# Refining a nanobody against an MmcQ/YjbR family protein

The target is an MmcQ/YjbR family DNA-binding protein from Phenylobacterium sp.

Target sequence: MTSPPPAAVPQASALRAAIQAMPGAGGSPLALPSARGVTLWKVMGRMFAIQTDAPKNQSVILKCDPHLAEILKQQYAGVGHRSHLDRRFWISVTLDADVPLAETQRLVAHSYDLVRAGLTRKQKAELEALAT

Starting nanobody, numbered sequentially along the chain: QVQLQESGGGLVQAGGSLKLSCTASGLDILDFTMGWFRQIARKKREFVASIDFLDDEKNYLDSVKGRFIISRDDAKNTLYLQMNSLKPEDTAVYYCAAGGPFVPIRSPNDDNYWGQGTQVTVSS

In silico complex, binder last:
């Protein structure tokens, strides 16, 4: 006798909720007709995640430390890259696959932190004001 | 209504310079990989340069490297192509394009937004 697997929150929904809790994070649809289901996630106008939530494509593109990116690509079939993007700094993560939700959540936070670190002093101060 | 509008083309002597502009309306160029293509008479449109929307990574056709510089001005929502040391073989109609993150911006694609083109003519 096998018990049913516990109910799982789809990773796309969990990631949207986690991102919406990040200071200054916001999303908008990509204004390209062939890109239905694509959300651009930004902090202070800088993109840190590109999320595709379509029936046969559940994925997110994230900024990532290059050393970590190479480790992740070797560890997970669900971690890759897009051919025309800078492969050193951006990875794609297939959702609801071999990458656990906790790991995907850490990678989204990692991307947000990397992009936030590159903001101007004024932008960082504006973010700190929102967090209080 | 998305629109890409090129300007800055014209006639120039070999060795001269031109700066092309592409002003966007109805989209934010920071959301797109922006690129320049050119069409030499009776040939297929070829990739010239692109600037990646994520990290401003720039890519160039080998024959223009060191002579052409792609850039953009976020505040003006405008893409530029500075063309230096122009040669007669650079004569073409130059097109601005906006493409998403899922298809390389190296070939003409119906999913891209396109400008109307601006003629560049380099005389000997």
């Amino acid at each position: 006798m096998t018990s049913p697997p516990p109910a799982a929150v789809p990773q796309a929904s969990a990631l949207r909720a986690a991102i919406q809790a990040m200071p200054g994070a916001g999303g908008s649809p990509l204004a390209l007709p062939s890109a239905r289901g694509v959300t651009l996630w930004k902090v202070m106008g800088r993109m840190f995640a590109i999320q595709t939530d379509a029936p046969k494509n559940q994925s997110v593109i994230l900024k990532c430390d290059p050393h970590l990116a190479e480790i992740l690509k070797q560890q997970y079939a669900g971690v890759g890259h897009r051919s025309h993007l800078d492969r050193r700094f951006w990875i794609s993560v297939t959702l609801d696959a071999d990458v656990p939700l906790a790991e995907t959540q850490r990678l989204v936070a990692h991307s947000y932190d990397l992009v936030r670190a590159g903001l101007t002093r004024k932008q960082k101060a504006e973010l700190e004001a929102l967090a209080t | 209504q998305v629109q890409l509008q090129e300007s800055g083309g014209g006639l120039v002597q070999a060795g001269g310079s031109l700066k092309l502009s592409c002003t966007a309306s109805g989209l934010d160029i920071l959301d797109f990989t922006m690129g320049w293509f050119r069409q030499i008479a009776r040939k297929k449109r070829e990739f010239v340069a692109s600037i990646d929307f994520l990290d401003d990574e720039k890519n160039y056709l080998d024959s223009v490297k060191g002579r052409f510089i792609i850039s953009r001005d976020d505040a003006k929502n405008t893409l530029y192509l500075q063309m230096n040391s122009l040669k007669p073989e650079d004569t073409a109609v130059y097109y601005c394009a906006a493409g998403g993150p899922f298809v390389p911006i190296r070939s003409p694609n119906d999913d891209n937004y396109w400008g109307q083109g601006t003629q560049v003519t380099v005389s000997s």

Every structure and binding effect described here is computed rather than measured.

## CDR1 and the tip of CDR3

Round 1 makes the nanobody substitutions F32D in CDR1 and F102H in CDR3, and is predicted to bind far worse than the start. Originally, F32 rests on target L30, A31 and L32, and F102 on target V38 and I50. The variant has no reliable pose. Polar side chains probably suit these greasy surfaces poorly, though neither substitution is isolated.

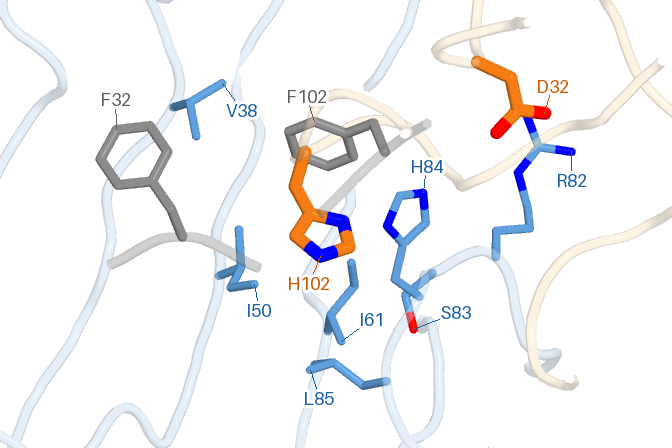
F102H and F32D, with target V38, I50 and H84; in close-ups, old side chains are gray, new ones orange and target residues blue. These views use one predicted model apiece and draw its polar contacts as dashes; some don't hold up in repeat predictions, and the text doesn't count them.

Round 2 pairs T33H in CDR1 with F102K, for a large predicted loss. T33 has no steady contact to give up, and the variant cannot be placed with confidence. One plausible cost is burying lysine's charge against target V38 and I50.

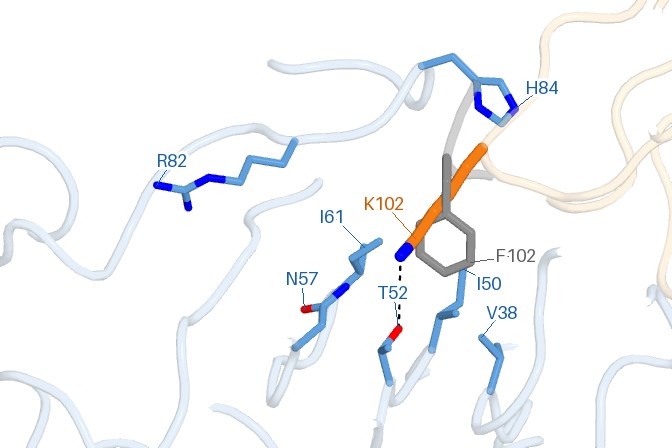
F102K, with target V38, I50 and I61.

## CDR2 and its neighboring loops

Round 3 combines L30E in CDR1, L54F in CDR2 and V103L in CDR3, and computed binding goes down sharply. Binder L54 starts out nestled among target M47, I50, L85 and W90, while binder L30 and V103 only graze target M47 and H84, respectively. Phenylalanine may crowd the patch, but the new pose is too uncertain to tell.

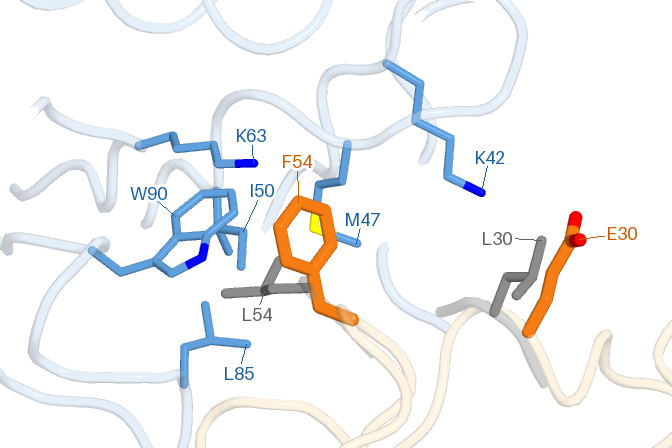
L54F and L30E, with target K42, M47, L85 and W90.

Round 4, T33Y with L54R, is far inferior by the score. No dependable pose emerges. Arginine would bring a long, charged side chain to leucine's hydrophobic site, a likely mismatch, although tyrosine's bulk could also matter.

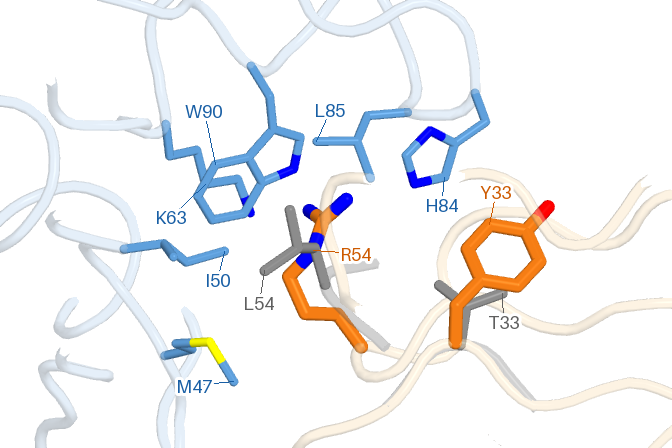
L54R and T33Y laid onto the earlier design's pose, with target M47, H84 and W90.

Round 5 brings D55W in CDR2 together with P104K and D111R in CDR3, and is predicted to be very harmful. Beforehand, D55 lies near the like-charged target D86, P104 leans on target H84, and D111 on target S34. Any relief of repulsion is apparently outweighed, but without a trustworthy pose the cause stays open.

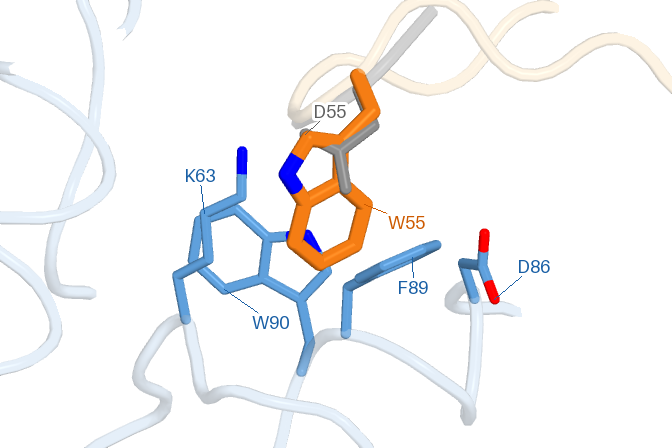
D55W laid onto the earlier design's pose, with target K63, D86 and W90.

Round 6 tries L54F with P104H and gives a large predicted loss. The original contacts with the hydrophobic patch and target H84 give way to an unresolved interface. Both L54F variants fare badly, which suggests limited room, though neither tests it alone.

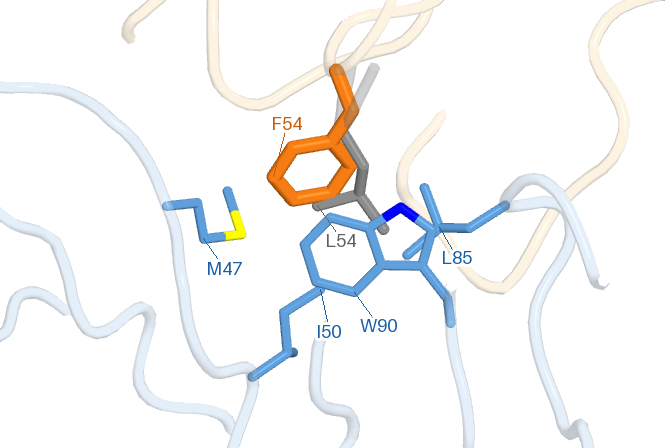
L54F, with target M47, I50, L85 and W90.

In round 7, D31M, T33Q and L54S send computed binding down. Binder D31, in CDR1, lies against target L40 and forms a salt bridge with target K42. The new placement is uncertain, but methionine cannot make that bridge, and serine offers little of leucine's nonpolar surface.

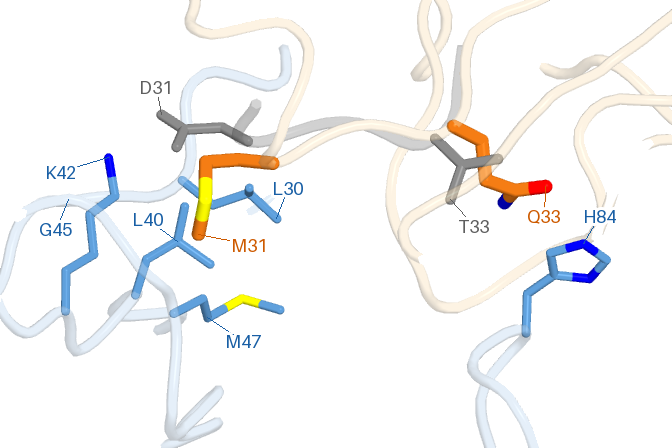
D31M and T33Q, with target L40, K42 and H84.

Round 8 applies F53A, L54V and P104N to the still unchanged start, and is predicted to bind better. In CDR2, F53 covers target M47 and I50, whereas A53 merely brushes M47. V54 keeps target M47 and W90, gives up I50 and L85, and makes a backbone hydrogen bond to target R46, which also gains a salt bridge with binder D56. N104 stays against target H84 and adds a hydrogen bond to it. Smaller side chains may let CDR2 settle more comfortably, but the credit cannot be divided. All three enter the running best.

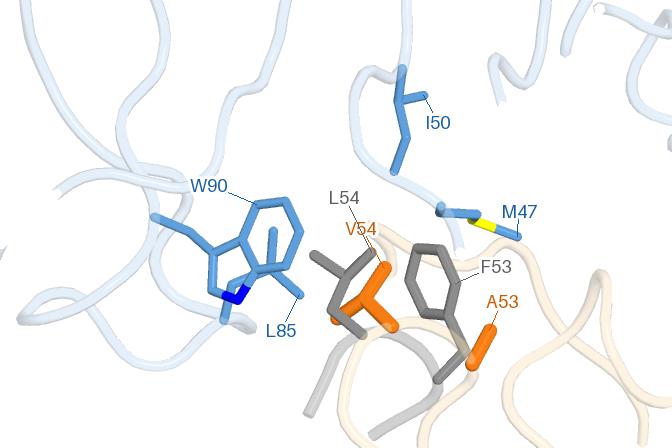
L54V and F53A, with target M47, I50, L85 and W90.

## CDR3 and the charged edge of CDR2

Round 9 makes F102W alone, a predicted gain that is carried forward. In the running best, phenylalanine touches target V38, I50 and I61. Tryptophan keeps the first two, reaches target L30 and A35, and has a backbone-to-backbone hydrogen bond with target H84. The larger ring seems to fill this hydrophobic site more fully. Elsewhere, binder V54 picks up target L85 and binder D56 loses its salt bridge.

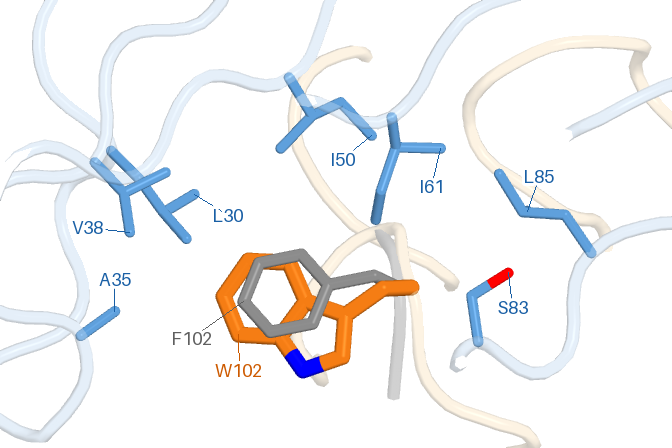
F102W, with target L30, A35, V38 and I50.

Round 10, with D55G, D111Y and N112E, leaves computed binding about level. By now D55 forms a salt bridge with target K63, and both packs against and hydrogen-bonds to target W90; glycine does none of this. Y111 lets go of target S34, while position 112, previously free, now hydrogen-bonds to it and touches target L32. Binder P101 loses target L30 and M47. Gains and losses may cancel, and the running best stays.

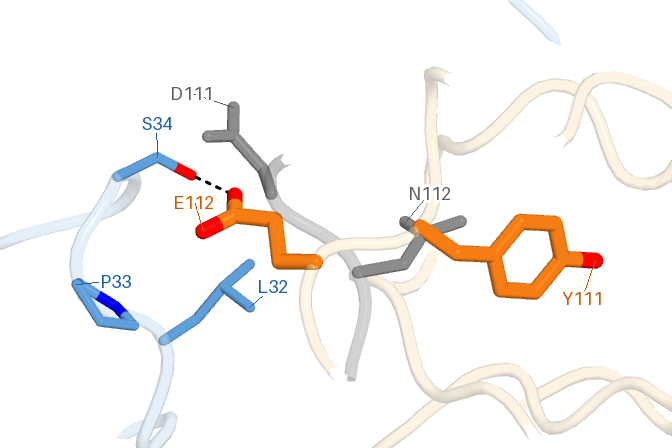
N112E and D111Y, with target L32, P33 and S34.

Round 11 introduces D55R and N104T, and is inferior by the score. T104 meets target H84 as asparagine does, while R55 trades target K63 and W90 for a salt bridge with target D86. The new charge pair appears to be a poor exchange, although threonine may contribute.

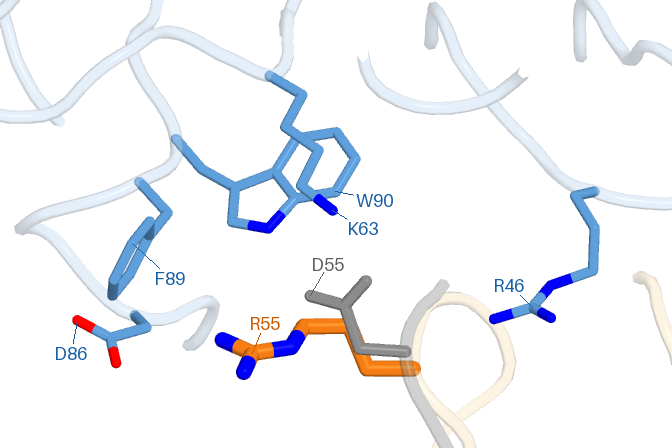
D55R, with target K63, D86 and W90.

Round 12, P108E, is predicted to be harmless but brings no clear gain and is not kept. Neither side chain at this CDR3 position steadily engages the target, which probably explains the indifference.

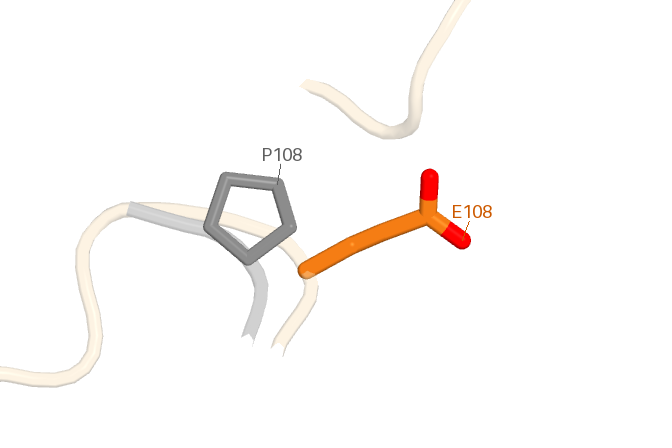
P108E, with no target residue close enough to draw.

Round 13 joins V54I to D55G and is predicted to bind worse. Isoleucine retains target M47, L85 and W90 but loses the backbone hydrogen bond to target R46. Glycine again abandons target K63 and W90. Binder E57 no longer sits near target D86, yet that relief seems too small to cover the lost polar contacts.

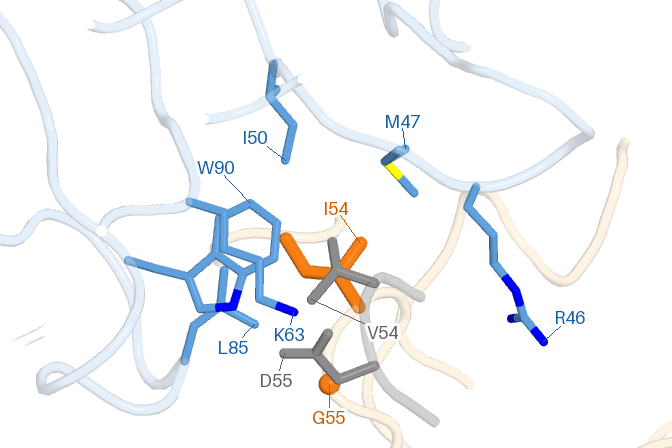
V54I and D55G, with target R46, M47, K63 and W90.

## Around target K42 and the H84–D86 loop

Round 14 tests D31W, and computed binding goes down steeply. Aspartate's contacts with target L40 and K42 are replaced by no credible pose. This single substitution shows that the position matters. Together with round 7, it suggests a need for a small, negative side chain beside the lysine.

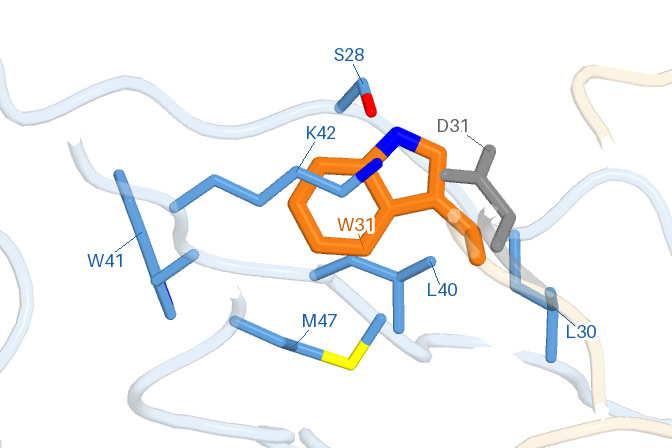
D31W laid onto the earlier design's pose, with target L40, K42 and M47.

Round 15 combines E57N in CDR2 with V103S and is superior by the score, becoming the running best. E57 puts a negative charge near target D86, whereas neutral N57 just skims that residue. Position 103 barely reaches target H84 before or after. Reduced repulsion is the likelier explanation, though serine's share is unknown.

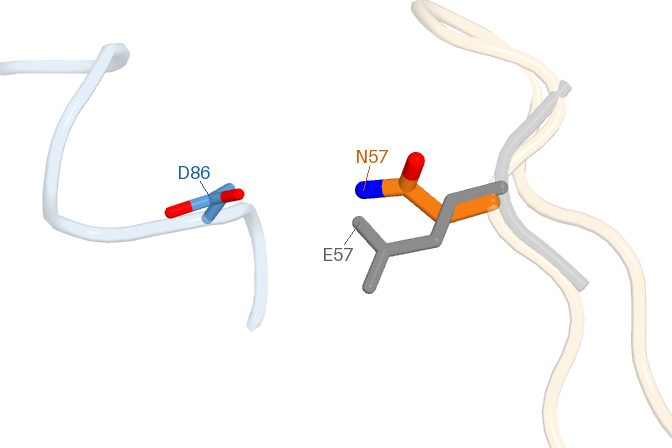
E57N, with target D86.

Round 16 makes L30I in the binder's CDR1, a predicted loss. Both isomers only graze target K42 and M47, so local contacts do not explain it. Farther off, binder D55 loses its bridge to target K63 and its packing on target W90, which may or may not be responsible.

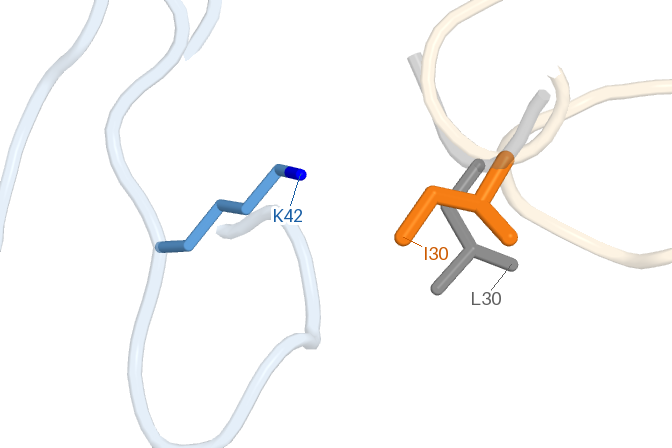
Binder L30I, with target K42.

Round 17 tries V54I, G100A and D111Y, and is predicted to bind about as well as the running best, which stands. I54 adds target I50, A100 in CDR3 brushes target L30 as well as L32, and Y111 loses target S34. Binder W102 gains target R82, and binder N112 gains target L32, but binder D55 parts from target K63 and W90. Extra packing may compensate; as in round 10, D55's contacts can go without an overall cost.

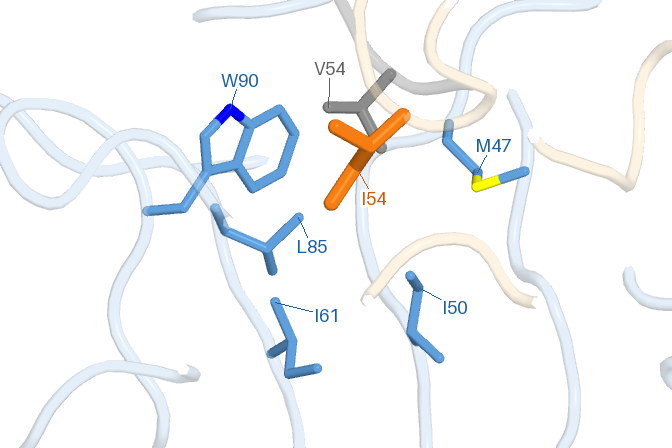
V54I, with target M47, I50, L85 and W90.

Round 18 pairs L30S with N109G in CDR3; the pair is predicted to be helpful and is kept. Where leucine only grazes target K42 and M47, serine hydrogen-bonds to the lysine, and binder D52 now rests on target L85. Position 109 has no steady contact either way. A small polar partner plausibly suits the lysine, though glycine could also act through loop shape.

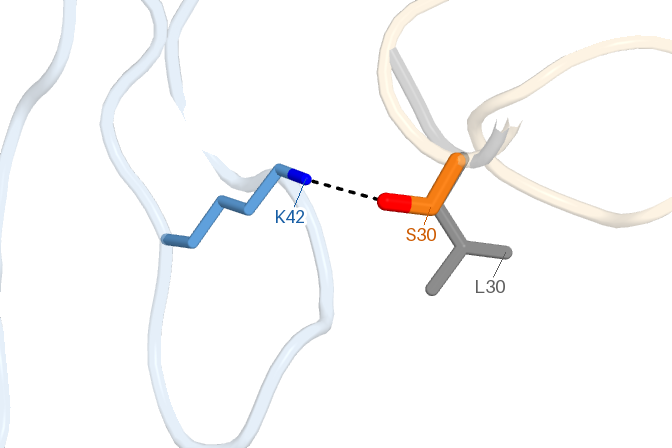
Binder L30S, with target K42.

## The whole interface

The overall best is the round 18 design, carrying L30S, F53A, L54V, E57N, F102W, V103S, P104N and N109G. It is predicted to bind far better than the start, with a confidently modelled interface.

Final sequence: QVQLQESGGGLVQAGGSLKLSCTASGLDISDFTMGWFRQIARKKREFVASIDAVDDNKNYLDSVKGRFIISRDDAKNTLYLQMNSLKPEDTAVYYCAAGGPWSNIRSPGDDNYWGQGTQVTVSS

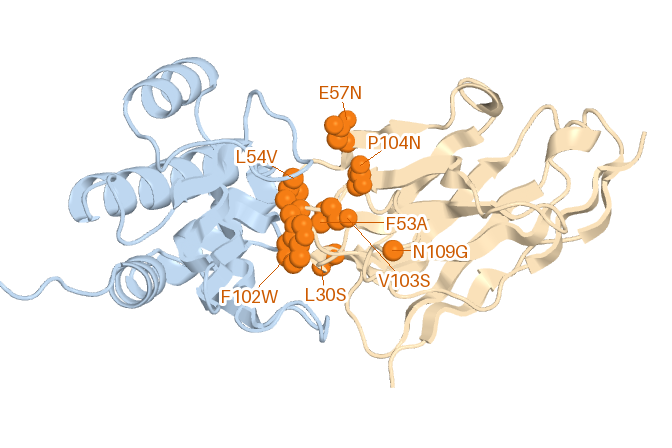
The final complex, with the target pale blue, the binder pale orange and side chains that differ from the start as orange spheres.

The predictions favor a hydrophobic center. Tryptophan at binder position 102, the only improvement isolated by a single substitution, covers target L30, A35, V38 and I50. Binder P101, F32 and Y113 extend the packing over target M47 and L30 to L32. In CDR2, the compact nonpolar pair A53 and V54 is favored, with valine against target M47, L85 and W90.

Around that center, they favor matched polar partners: binder S30 and D31 for target K42, binder D55 for target K63 and W90, binder N104 for target H84, binder D111 for target S34, and a neutral residue at binder position 57 near target D86.

The clearest thing to avoid is a bulky, uncharged replacement for binder D31. On the weaker evidence of combined substitutions, the predictions also disfavor charge at binder position 32, histidine or lysine at 102 or 104, aromatic, charged or polar side chains at 54, and large ones at 55.